# Reading an Antibody Interface on FliS, One Swap at a Time

FliS is a bacterial flagellar protein, known as the export chaperone for flagellin, and the version here comes from Sporosarcina. The sequence shown may be one domain of it.

Target sequence: MDVKKAAERYQQTNYATLSTIEYVLLLLNECLRYVDIAETAIRTEHKEELYEYISKTQHLLFELMAATNTQLEEGKRLSSFYAYLNQCLVGVRLNKEPEILEMVTQHFVDLIESWEVAKQKGRIEKYTTPWI

The binder is an antibody Fv, a heavy chain (H:) paired with a light chain (L:).

Starting design: VH: EVQLQESGPSLVKPSQTLSLTCSVTGDSRRRRRWSWIRKFPGNKLEYMGYISVGGITYYHPSLKSRISITRDTSKNQHYLQLSSVTTEDTATYYCANRDFDYWGEGTLVTVSA VL: DIVLTQSPATLSVTPGDSVSLSCRASQSRNLDHHWYQQKSHESPRLLIKYAKFLESGIPSRFSGSGSGTDFTLSINSVETEDFGMYFCQQWNDSLVTFGGGTKLEIK

In silico complex, binder last:
Amino acid sequence: MDVKKAAERYQQTNYATLSTIEYVLLLLNECLRYVDIAETAIRTEHKEELYEYISKTQHLLFELMAATNTQLEEGKRLSSFYAYLNQCLVGVRLNKEPEILEMVTQHFVDLIESWEVAKQKGRIEKYTTPWI
Amino acid sequence: EVQLQESGPSLVKPSQTLSLTCSVTGDSRRRRRWSWIRKFPGNKLEYMGYISVGGITYYHPSLKSRISITRDTSKNQHYLQLSSVTTEDTATYYCANRDFDYWGEGTLVTVSA
Amino acid sequence: DIVLTQSPATLSVTPGDSVSLSCRASQSRNLDHHWYQQKSHESPRLLIKYAKFLESGIPSRFSGSGSGTDFTLSINSVETEDFGMYFCQQWNDSLVTFGGGTKLEIK
């Protein structure tokens, strides 16, 4: 599943403000941080931190779904991808499989990359079209 | 295992541009962002900036007018350019990954006439 | 901007002593805290991630603690290979800062 393409298609059909893009990036970067802490907790056998940071990541995934415009078909697909990542985290909680966390981490990286490009385009447009 | 190696000239004249290469080998599942750090004489570390997998850069404000970080993903390399160097830019330069758990060996760059 | 102040600047000890190195942040923010060791002519080595998680291959005599603005690296029974520089660091996706370092040296 190519999350980067899904996010790009959503961005093309959903006209988001720069502040909305920055909010999504804030949530995604927190997701990435929490998943990294969870992966560290698996490696160091810290079960309580693992469960805590998986739960924190799942809460942020629900926030990302809530911020996604599902009136758009591409928004439905992106929201379904967030739900898929949540399902992966349920599996990690049950089976403590670090390979699944590594896969989830890579998906968050790909999402952040896509939204960072959108942020740069928004900053360039705002900078080059000053009027009121 | 991820390995990083810095390369470039060890001596640069004042006012010239310092150019360094970071070469990355091995399977890195954590290589989302590649950073440059330098260590001055006197053991002070300074974070210089990063380039993300998507090519987005961040530069420390004190270096913003002089620094450029670029990459070539086909070669797994990232590049540091620091223009208009002075003797105060003499330092050991390191590249590192996002989580700073992998560092290059470092390369000493001396700026002198 | 966050300033990390490490103290003491130099700590002279005899092997076998137990020591604590301090790192104080100028303010508390949503930044992660980490500790590095750097010996002469070597690259920094990550010791402790997220204030308290000991990295693989690091001896159990090292430990980390702290929260908010005050963080501590402890070494229980210093060994001769432990002498060198120690740096604290805080970072997130938009900010990276290092402390000034503590030199651990033989008395």
């Amino acid at each position: 599943m190519d999350v980067k393409k899904a996010a790009e298609r959503y961005q093309q059909t959903n006209y988001a403000t720069l502040s909305t893009i920055e909010y999504v990036l804030l949530l995604l970067n927190e997701c990435l941080r929490y998943v990294d802490i969870a992966e560290t907790a698996i490696r160091t056998e810290h079960k309580e931190e693992l469960y805590e940071y998986i739960s924190k990541t799942q809460h942020l995934l629900f926030e990302l779904m809530a911020a996604t415009n599902t009136q758009l078909e591409e928004g439905k697909r992106l929201s379904s991808f967030y739900a898929y990542l949540n399902q992966c985290l349920v599996g990690v909680r049950l089976n403590k499989e670090p390979e699944i966390l590594e896969m989830v981490t890579q998906h968050f990286v790909d999402l952040i990359e896509s939204w960072e490009v959108a942020k740069q385009k928004g900053r360039i447009e705002k900078y080059t079209t000053p009027w009121i | 295992e991820v390995q990083l190696q810095e390369s470039g000239p060890s001596l640069v004249k004042p006012s010239q541009t310092l150019s360094l290469t970071c070469s990355v080998t091995g399977d890195s599942r954590r290589r989302r962002r590649w950073s440059w750090i330098r260590k001055f004489p006197g053991n002070k570390l300074e974070y210089m900036g990063y380039i993300s997998v998507g090519g987005i850069t961040y530069y420390h404000p004190s270096l913003k007018s002089r620094i450029s970080i670029t990459r070539d993903t086909s070669k797994n390399q990232h590049y540091l350019q620091l223009s208009s160097v002075t003797t105060e830019d003499t330092a050991t330069y390191y590249c590192a990954n996002r989580d700073f758990d992998y560092w290059g060996e470092g390369t000493l760059v001396t700026v002198s006439a | 901007d966050i300033v990390l102040t490490q103290s003491p600047a130099t700590l002279s000890v005899t092997p076998g002593d137990s020591v604590s190195l301090s790192c104080r942040a100028s303010q508390s923010r949503n930044l992660d805290h980490h500790w590095y060791q750097q010996k002469s002519h070597e690259s920094p080595r990550l010791l402790i991630k997220y204030a308290k998680f000991l990295e693989s291959g690091i001896p159990s005599r090292f430990s980390g603690s702290g929260s908010g603005t005050d963080f501590t690296l402890s070494i229980n029974s210093v060994e001769t290979e432990d002498f060198g520089m120690y740096f604290c660091q805080q970072w997130n996706d938009s900010l990276v800062t290092f402390g000034g370092g503590t030199k651990l040296e033989i008395k």

Numbering runs sequentially along each chain shown. Binder residues always carry H: or L:, and residues without a prefix belong to FliS. The structures are computed models, and every verdict on binding comes from a model's own scoring, not from a lab bench.

The site lies mostly on helices. Acidic residues such as Asp36, Glu49, Glu113 and Glu116 dominate it, with basic Arg33, Arg43 and Lys119 among them and nonpolar Leu32, Ile37, Val109 and Ile112 between. Each candidate below is compared with the current lead, which at first is the starting design.

## 1. H:I56V and L:F53Y

What do two conservative swaps do? In CDR-H2, H:Ile56 packs on Glu116 and Gln120. In CDR-L2, L:Phe53 covers Thr40, Thr44, His46 and Glu49.

Result: The pair is predicted to be tolerated, with no clear change, and the lead stays as it was. H:Val56 rests on Glu116 and Val117, while L:Tyr53 keeps its neighbors and adds a hydrogen bond to Glu49. H:Ser52 loses its hydrogen bond to Glu116, which may offset that gain.

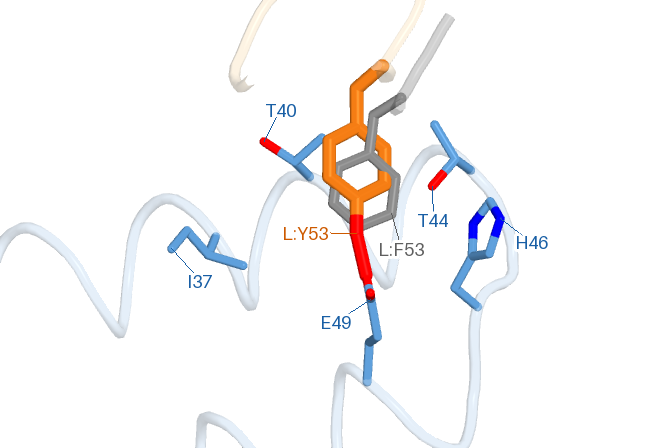
L:F53Y beside target residues Ile37, Thr40, Thr44, His46 and Glu49, with the old side chain gray, the new one orange and the target blue. Dashes in these pictures mark polar contacts in a single prediction; the text follows the consensus of the predictions, so the two can differ.

## 2. L:D32W

Could a large aromatic replace an acid in CDR-L1? L:Asp32 packs against Arg33 of the target and forms a salt bridge with it.

Result: This candidate is inferior by the score, and the swap is dropped. The model offers no reliable placement for L:Trp32. Tryptophan cannot supply the negative charge that pairs with Arg33, a likely part of the loss.

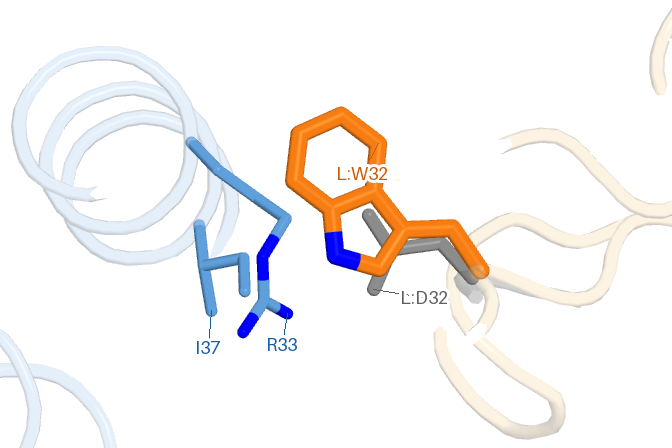
L:D32W laid onto the earlier design's pose, near target residues Arg33 and Ile37.

## 3. H:S52F

What if a small polar residue in CDR-H2 becomes a large aromatic one? H:Ser52 makes a hydrogen bond to Glu116.

Result: The swap is predicted to improve binding, and it becomes part of the current lead. H:Phe52 packs on Val109, Ile112 and Glu113, and H:Ile56 now also reaches Val117. A salt bridge from H:Arg29 to Glu102 disappears, yet covering nonpolar target surface probably more than compensates.

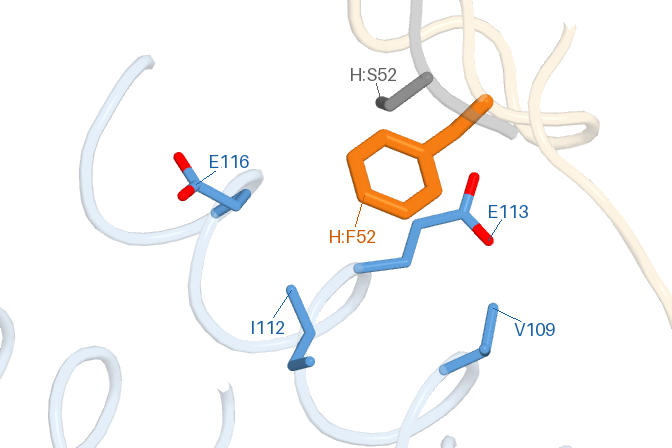
H:S52F beside target residues Val109, Ile112, Glu113 and Glu116.

## 4. L:F53R and L:D93N

Does the light chain accept a charge at one position and the loss of one at another? L:Phe53 packs on Thr40, His46 and Glu49, and L:Asp93 in CDR-L3 lies against Asn29.

Result: The pair is predicted to be strongly damaging, and the lead is unchanged. Neither new residue is placed with confidence, so the contacts cannot explain the drop or divide the blame. One possibility is that arginine is a poor stand-in for the aromatic ring.

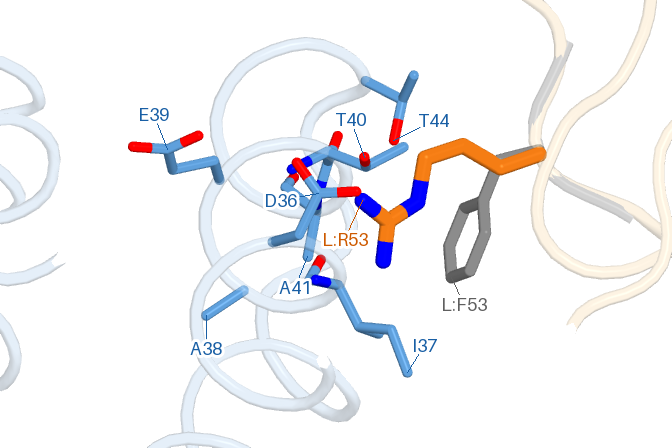
L:F53R laid onto the earlier design's pose, near target residues Asp36, Ile37, Ala38, Glu39, Thr40, Ala41 and Thr44.

## 5. H:G54K, H:D99L, L:E55M and L:S94K

What follows when four swaps remove two acids and add two lysines? H:Gly54 (CDR-H2) makes a backbone hydrogen bond to Glu113. H:Asp99 (CDR-H3) sits near Asp36, like charge facing like. L:Glu55 (CDR-L2) has a salt bridge with Arg43, and L:Ser94 (CDR-L3) has no lasting contact.

Result: This candidate is expected to be a much stronger binder and becomes the current lead. H:Lys54 keeps the backbone bond, packs on Glu113 and pairs with Glu8, though it also sits near Lys4. H:Leu99 and L:Met55 touch the target only lightly, and L:Lys94 lies close to Lys119. A more positive binder plausibly suits this acidic surface, but the four contributions cannot be separated.

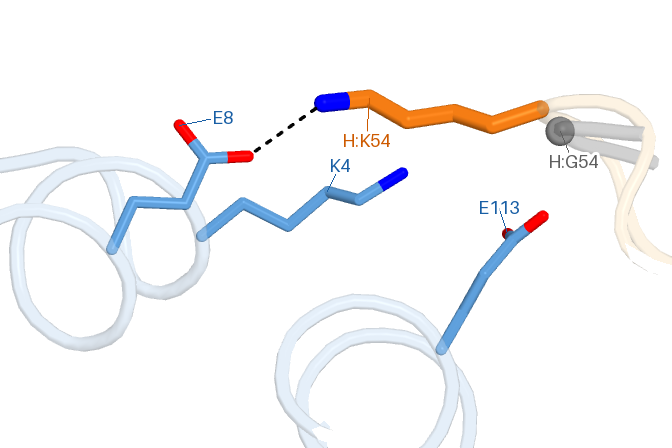
H:G54K beside target residues Lys4, Glu8 and Glu113.

## 6. H:I56A and L:L54V

Is there a case for trimming two nonpolar side chains in the second CDRs? H:Ile56 packs on Glu113, Glu116 and Val117 and makes a backbone hydrogen bond to Glu113. L:Leu54 only grazes Thr44.

Result: The pair is predicted to be advantageous, and both swaps are carried forward. H:Ala56 keeps the backbone bond and its packing on Glu113, and L:Val54 still grazes Thr44. Nearby, L:Asn30 gains hydrogen bonds to Glu30 and Arg33. The smaller side chains may let the chains settle better, though neither swap is tested alone.

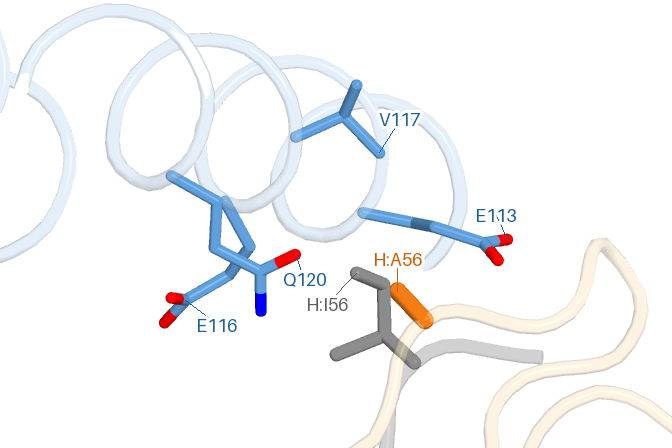
H:I56A beside target residues Glu113, Glu116, Val117 and Gln120.

## 7. H:L99F

Does a bigger nonpolar side chain help at the tip of CDR-H3? H:Leu99 packs on Asp36.

Result: The candidate is predicted to impair binding, so H:Leu99 stays. H:Phe99 actually touches more of the target, reaching Leu32 and Thr105 as well as Asp36. But neighboring H:Arg98 loses its salt bridge with Asp36 and its packing on Val109, a cost that may outweigh the added contact.

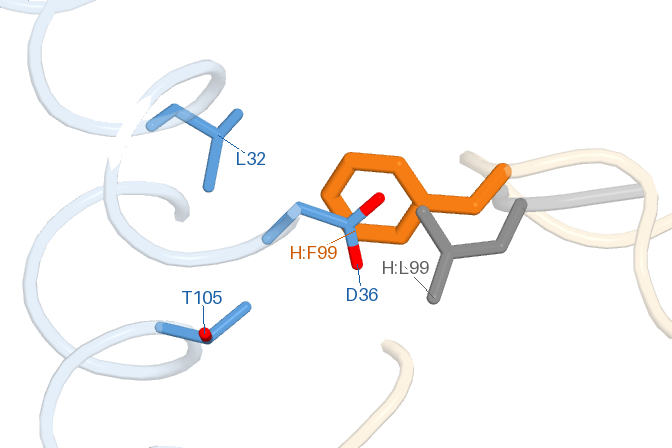
H:L99F beside target residues Leu32, Asp36 and Thr105.

## 8. H:Y50L and L:K52R

How do an aromatic-to-aliphatic swap and a lysine-to-arginine swap fare together? H:Tyr50 (CDR-H2) brushes Glu116, and L:Lys52 (CDR-L2) has a salt bridge with Glu49.

Result: By the score this candidate is inferior, and the lead remains. L:Arg52 preserves the salt bridge, as its matching charge would suggest, while H:Leu50 has no lasting contact. H:Arg98 also loses its contacts with Leu32, Asp36 and Val109, which fits the weaker prediction without showing which swap is responsible.

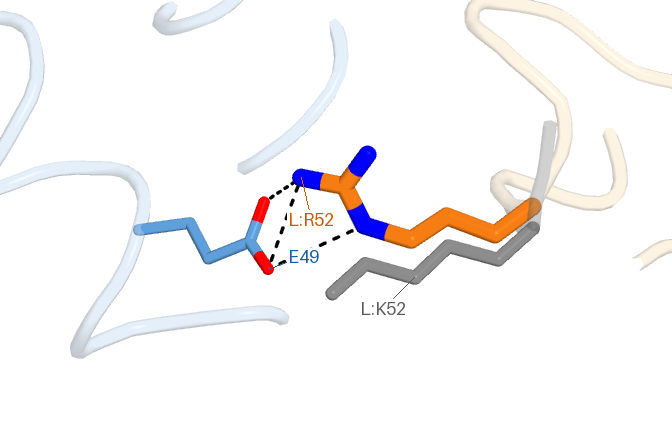
L:K52R beside target residue Glu49.

## 9. H:A56G

Does the last methyl group at H:56 matter? H:Ala56 packs on Glu113 and bonds to it through its backbone.

Result: Removing it is predicted to be neutral, and the lead keeps alanine. H:Gly56 loses the packing but retains the backbone hydrogen bond, which may be the more important of the two.

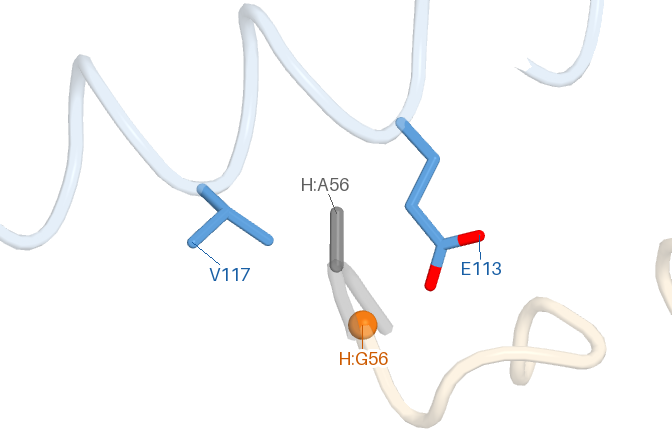
H:A56G beside target residues Glu113 and Val117.

## 10. H:G55S, H:L99I, L:D32T and L:Y50I

What happens when four interface positions change at once? H:Gly55 makes a backbone hydrogen bond to Glu113, and H:Leu99 packs on Asp36. L:Asp32 pairs with Arg33, and L:Tyr50 (CDR-L2) packs on Asp36, Ile37 and Thr40.

Result: The set is predicted to be severely damaging and is discarded. No new residue has a trustworthy position. Losing the charge opposite Arg33 probably hurts, but the share of each swap is unknown.

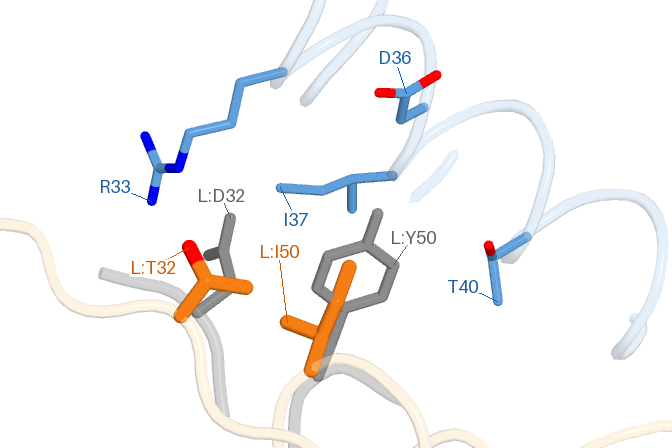
L:Y50I and L:D32T laid onto the earlier design's pose, near target residues Arg33, Asp36, Ile37 and Thr40.

## 11. H:R30F, H:L99F, L:N92G and L:D93G

Can aromatics in the heavy chain pair with glycines in CDR-L3? H:Arg30 (CDR-H1) packs on Glu102 and forms a salt bridge with it, though Arg43 is close by. H:Leu99 packs on Asp36, L:Asn92 on Arg33, and L:Asp93 on Asn29, with Glu116 near.

Result: This candidate is expected to be a weaker binder, and the lead holds. H:Phe30 packs on Glu102 and Met103 but cannot form the salt bridge. H:Phe99 reaches Leu32 and Thr105, L:Gly92 loses contact, and L:Gly93 only skims Asn29. The missing charge pair is one plausible cause among several.

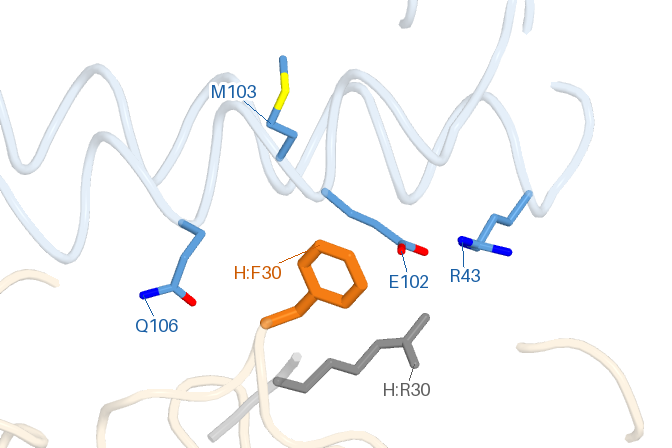
H:R30F beside target residues Arg43, Glu102, Met103 and Gln106.

## 12. H:R29N, H:F52I, H:G55T and L:F53I

Are aliphatic residues fair substitutes for the two phenylalanines when H:29 and H:55 change too? H:Arg29 (CDR-H1) makes a backbone hydrogen bond to Gln106, and H:Gly55 makes one to Glu113. H:Phe52 packs on Val109, Ile112 and Glu113, and L:Phe53 on Thr40, His46 and Glu49.

Result: Binding is predicted to be greatly impaired, and nothing is carried forward. The modelled placement is too uncertain to interpret. Loss of both aromatic rings is a reasonable suspect, not an isolated cause.

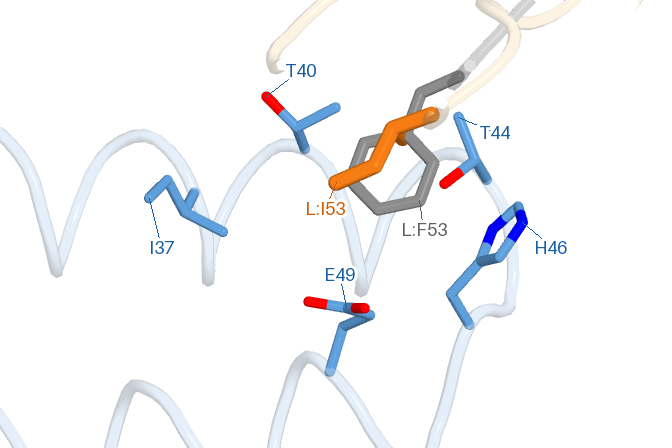
L:F53I beside target residues Ile37, Thr40, Thr44, His46 and Glu49.

## 13. H:D27H, H:T57S, L:D93S and L:K94E

What does reversing a charge in CDR-L3 do, alongside three milder swaps? H:Asp27 has no lasting contact, and H:Thr57 just reaches Gln120. L:Asp93 packs on Asn29 near Glu116, while L:Lys94 pairs with Glu116 and sits near Lys119.

Result: The set is inferior by the score, so the lead stands. L:Glu94 now pairs with Lys119 but faces Glu116 with like charge, a likely penalty. L:Ser93 still packs on Asn29, and the two heavy-chain positions behave as before.

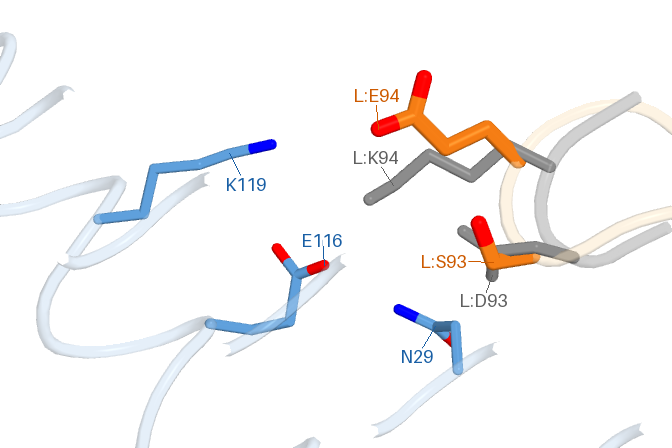
L:K94E and L:D93S beside target residues Asn29, Glu116 and Lys119.

## 14. H:R29S and H:Y50I

How much rests on H:Arg29, whose backbone bonds to Gln106, and on H:Tyr50, which grazes Glu116?

Result: Changing both is predicted to be highly damaging, and the lead is kept. The pose shifts, and neither new residue holds a lasting contact. Salt bridges from H:Arg30 to Glu102 and H:Arg32 to Asp110 vanish, so lost charge pairing probably contributes.

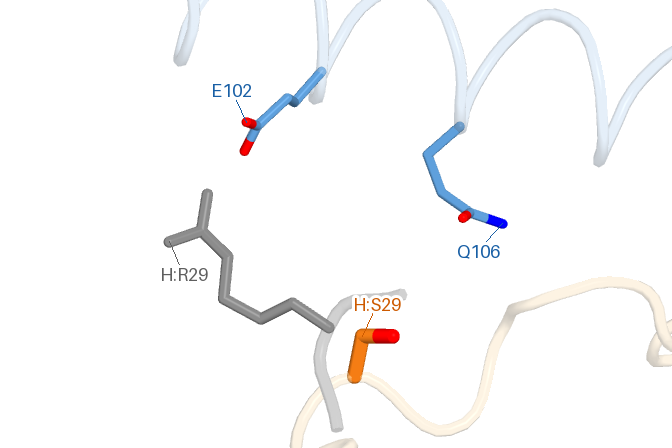
H:R29S beside target residues Glu102 and Gln106.

## 15. H:R29V and H:T57D

Would a nonpolar residue serve at H:29, with an acid at H:57? The lead has the H:Arg29 backbone bond to Gln106 and a faint touch from H:Thr57 on Gln120.

Result: The candidate is expected to be a far weaker binder and is set aside. Again the pose moves and both new residues lose contact. H:Arg32 no longer pairs with Asp110, and the added negative charge may also suit this acidic target poorly.

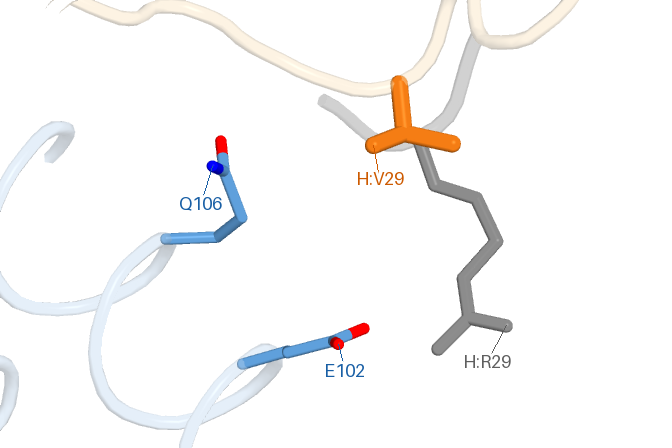
H:R29V beside target residues Glu102 and Gln106.

## 16. H:R30D, H:F52Y, L:Y50R and L:N92D

What if charges are rearranged across both chains? H:Arg30 pairs with Glu102, and H:Phe52 packs on Val109, Ile112 and Glu113. L:Tyr50 covers Asp36, Ile37 and Thr40, and L:Asn92 packs on Arg33.

Result: Together the swaps are predicted to be severely damaging, and the lead survives. L:Arg50 gains a salt bridge with Glu49, but H:Asp30 only packs on Gln106, H:Tyr52 keeps just Glu113, and L:Asp92 sits near Glu30. Adding two acids against an acidic surface is a likely part of the problem.

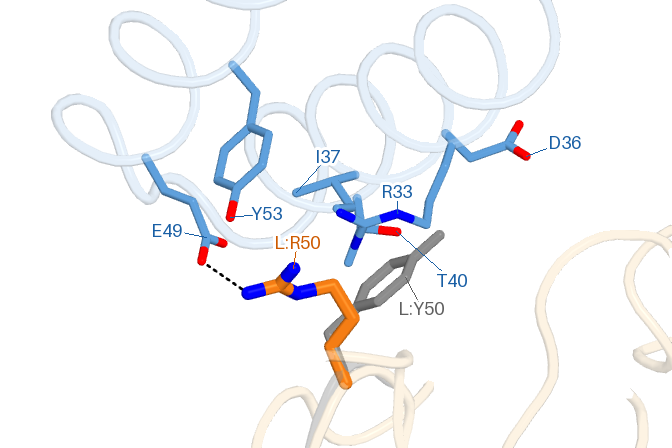
L:Y50R beside target residues Arg33, Asp36, Ile37, Thr40, Glu49 and Tyr53.

## 17. H:F52L

Is any large nonpolar side chain enough at H:52? H:Phe52 packs on Val109, Ile112 and Glu113, and here it changes alone.

Result: Leucine is predicted to impair binding badly, and phenylalanine remains. H:Leu52 keeps only Glu113, and H:Ala56 loses both its packing and its backbone bond there. The aromatic ring seems to fill this spot in a way leucine does not.

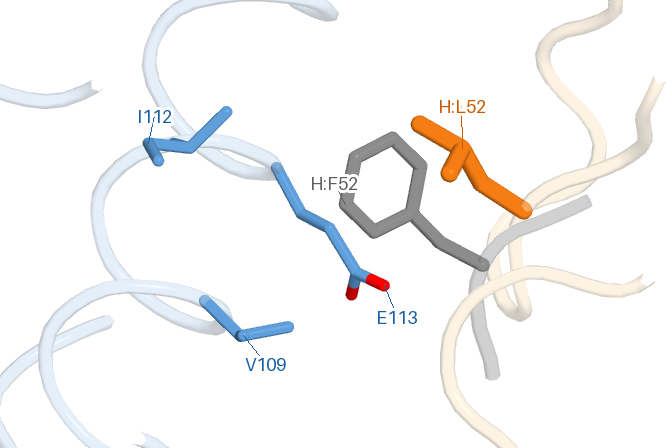
H:F52L beside target residues Val109, Ile112 and Glu113.

## The final design

The best candidate is the one from trial 6, predicted to bind far better than the starting design. It carries H:S52F, H:G54K, H:I56A, H:D99L, L:L54V, L:E55M and L:S94K.

Final design: VH: EVQLQESGPSLVKPSQTLSLTCSVTGDSRRRRRWSWIRKFPGNKLEYMGYIFVKGATYYHPSLKSRISITRDTSKNQHYLQLSSVTTEDTATYYCANRLFDYWGEGTLVTVSA VL: DIVLTQSPATLSVTPGDSVSLSCRASQSRNLDHHWYQQKSHESPRLLIKYAKFVMSGIPSRFSGSGSGTDFTLSINSVETEDFGMYFCQQWNDKLVTFGGGTKLEIK

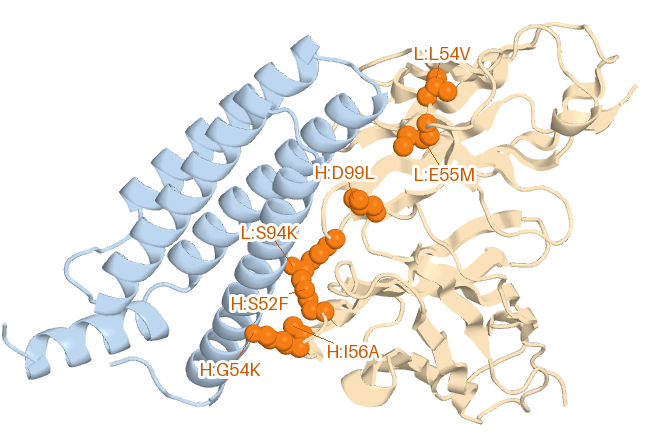
The whole final complex, with the target pale blue, the binder pale orange and the side chains that differ from the start shown as orange spheres.

## What this surface asks of a binder

The predictions favor a nonpolar aromatic anchor at H:52, over Val109 and Ile112. Phenylalanine improves on serine and leucine fails, each tested alone, while isoleucine and tyrosine appear only in losing sets. Beside it, H:54 to H:56 offer backbone hydrogen bonds to Glu113. A small residue suffices at H:56, where alanine and glycine score alike.

Around that anchor, positive charge suits the acids. H:Arg30 pairs with Glu102, H:Arg32 with Asp110, H:Arg98 with Asp36, L:Lys52 with Glu49 and L:Lys94 with Glu116. H:Arg32 and H:Arg98 are never varied, so their value is inferred from contacts alone. Every replacement of H:Arg29 loses heavily, always with other swaps present.

The light chain needs an acid at L:32 to meet Arg33, and an aromatic at L:53, where tyrosine seems tolerable but arginine and isoleucine sit in failed sets. Tyrosine at L:50 looks worth keeping, on similarly bundled evidence. At H:99, leucine is favored over the bulkier phenylalanine.

What to avoid, as far as these predictions go, is new negative charge facing the target's acids, and extra bulk that disturbs H:Arg98. More contacts do not guarantee a better prediction.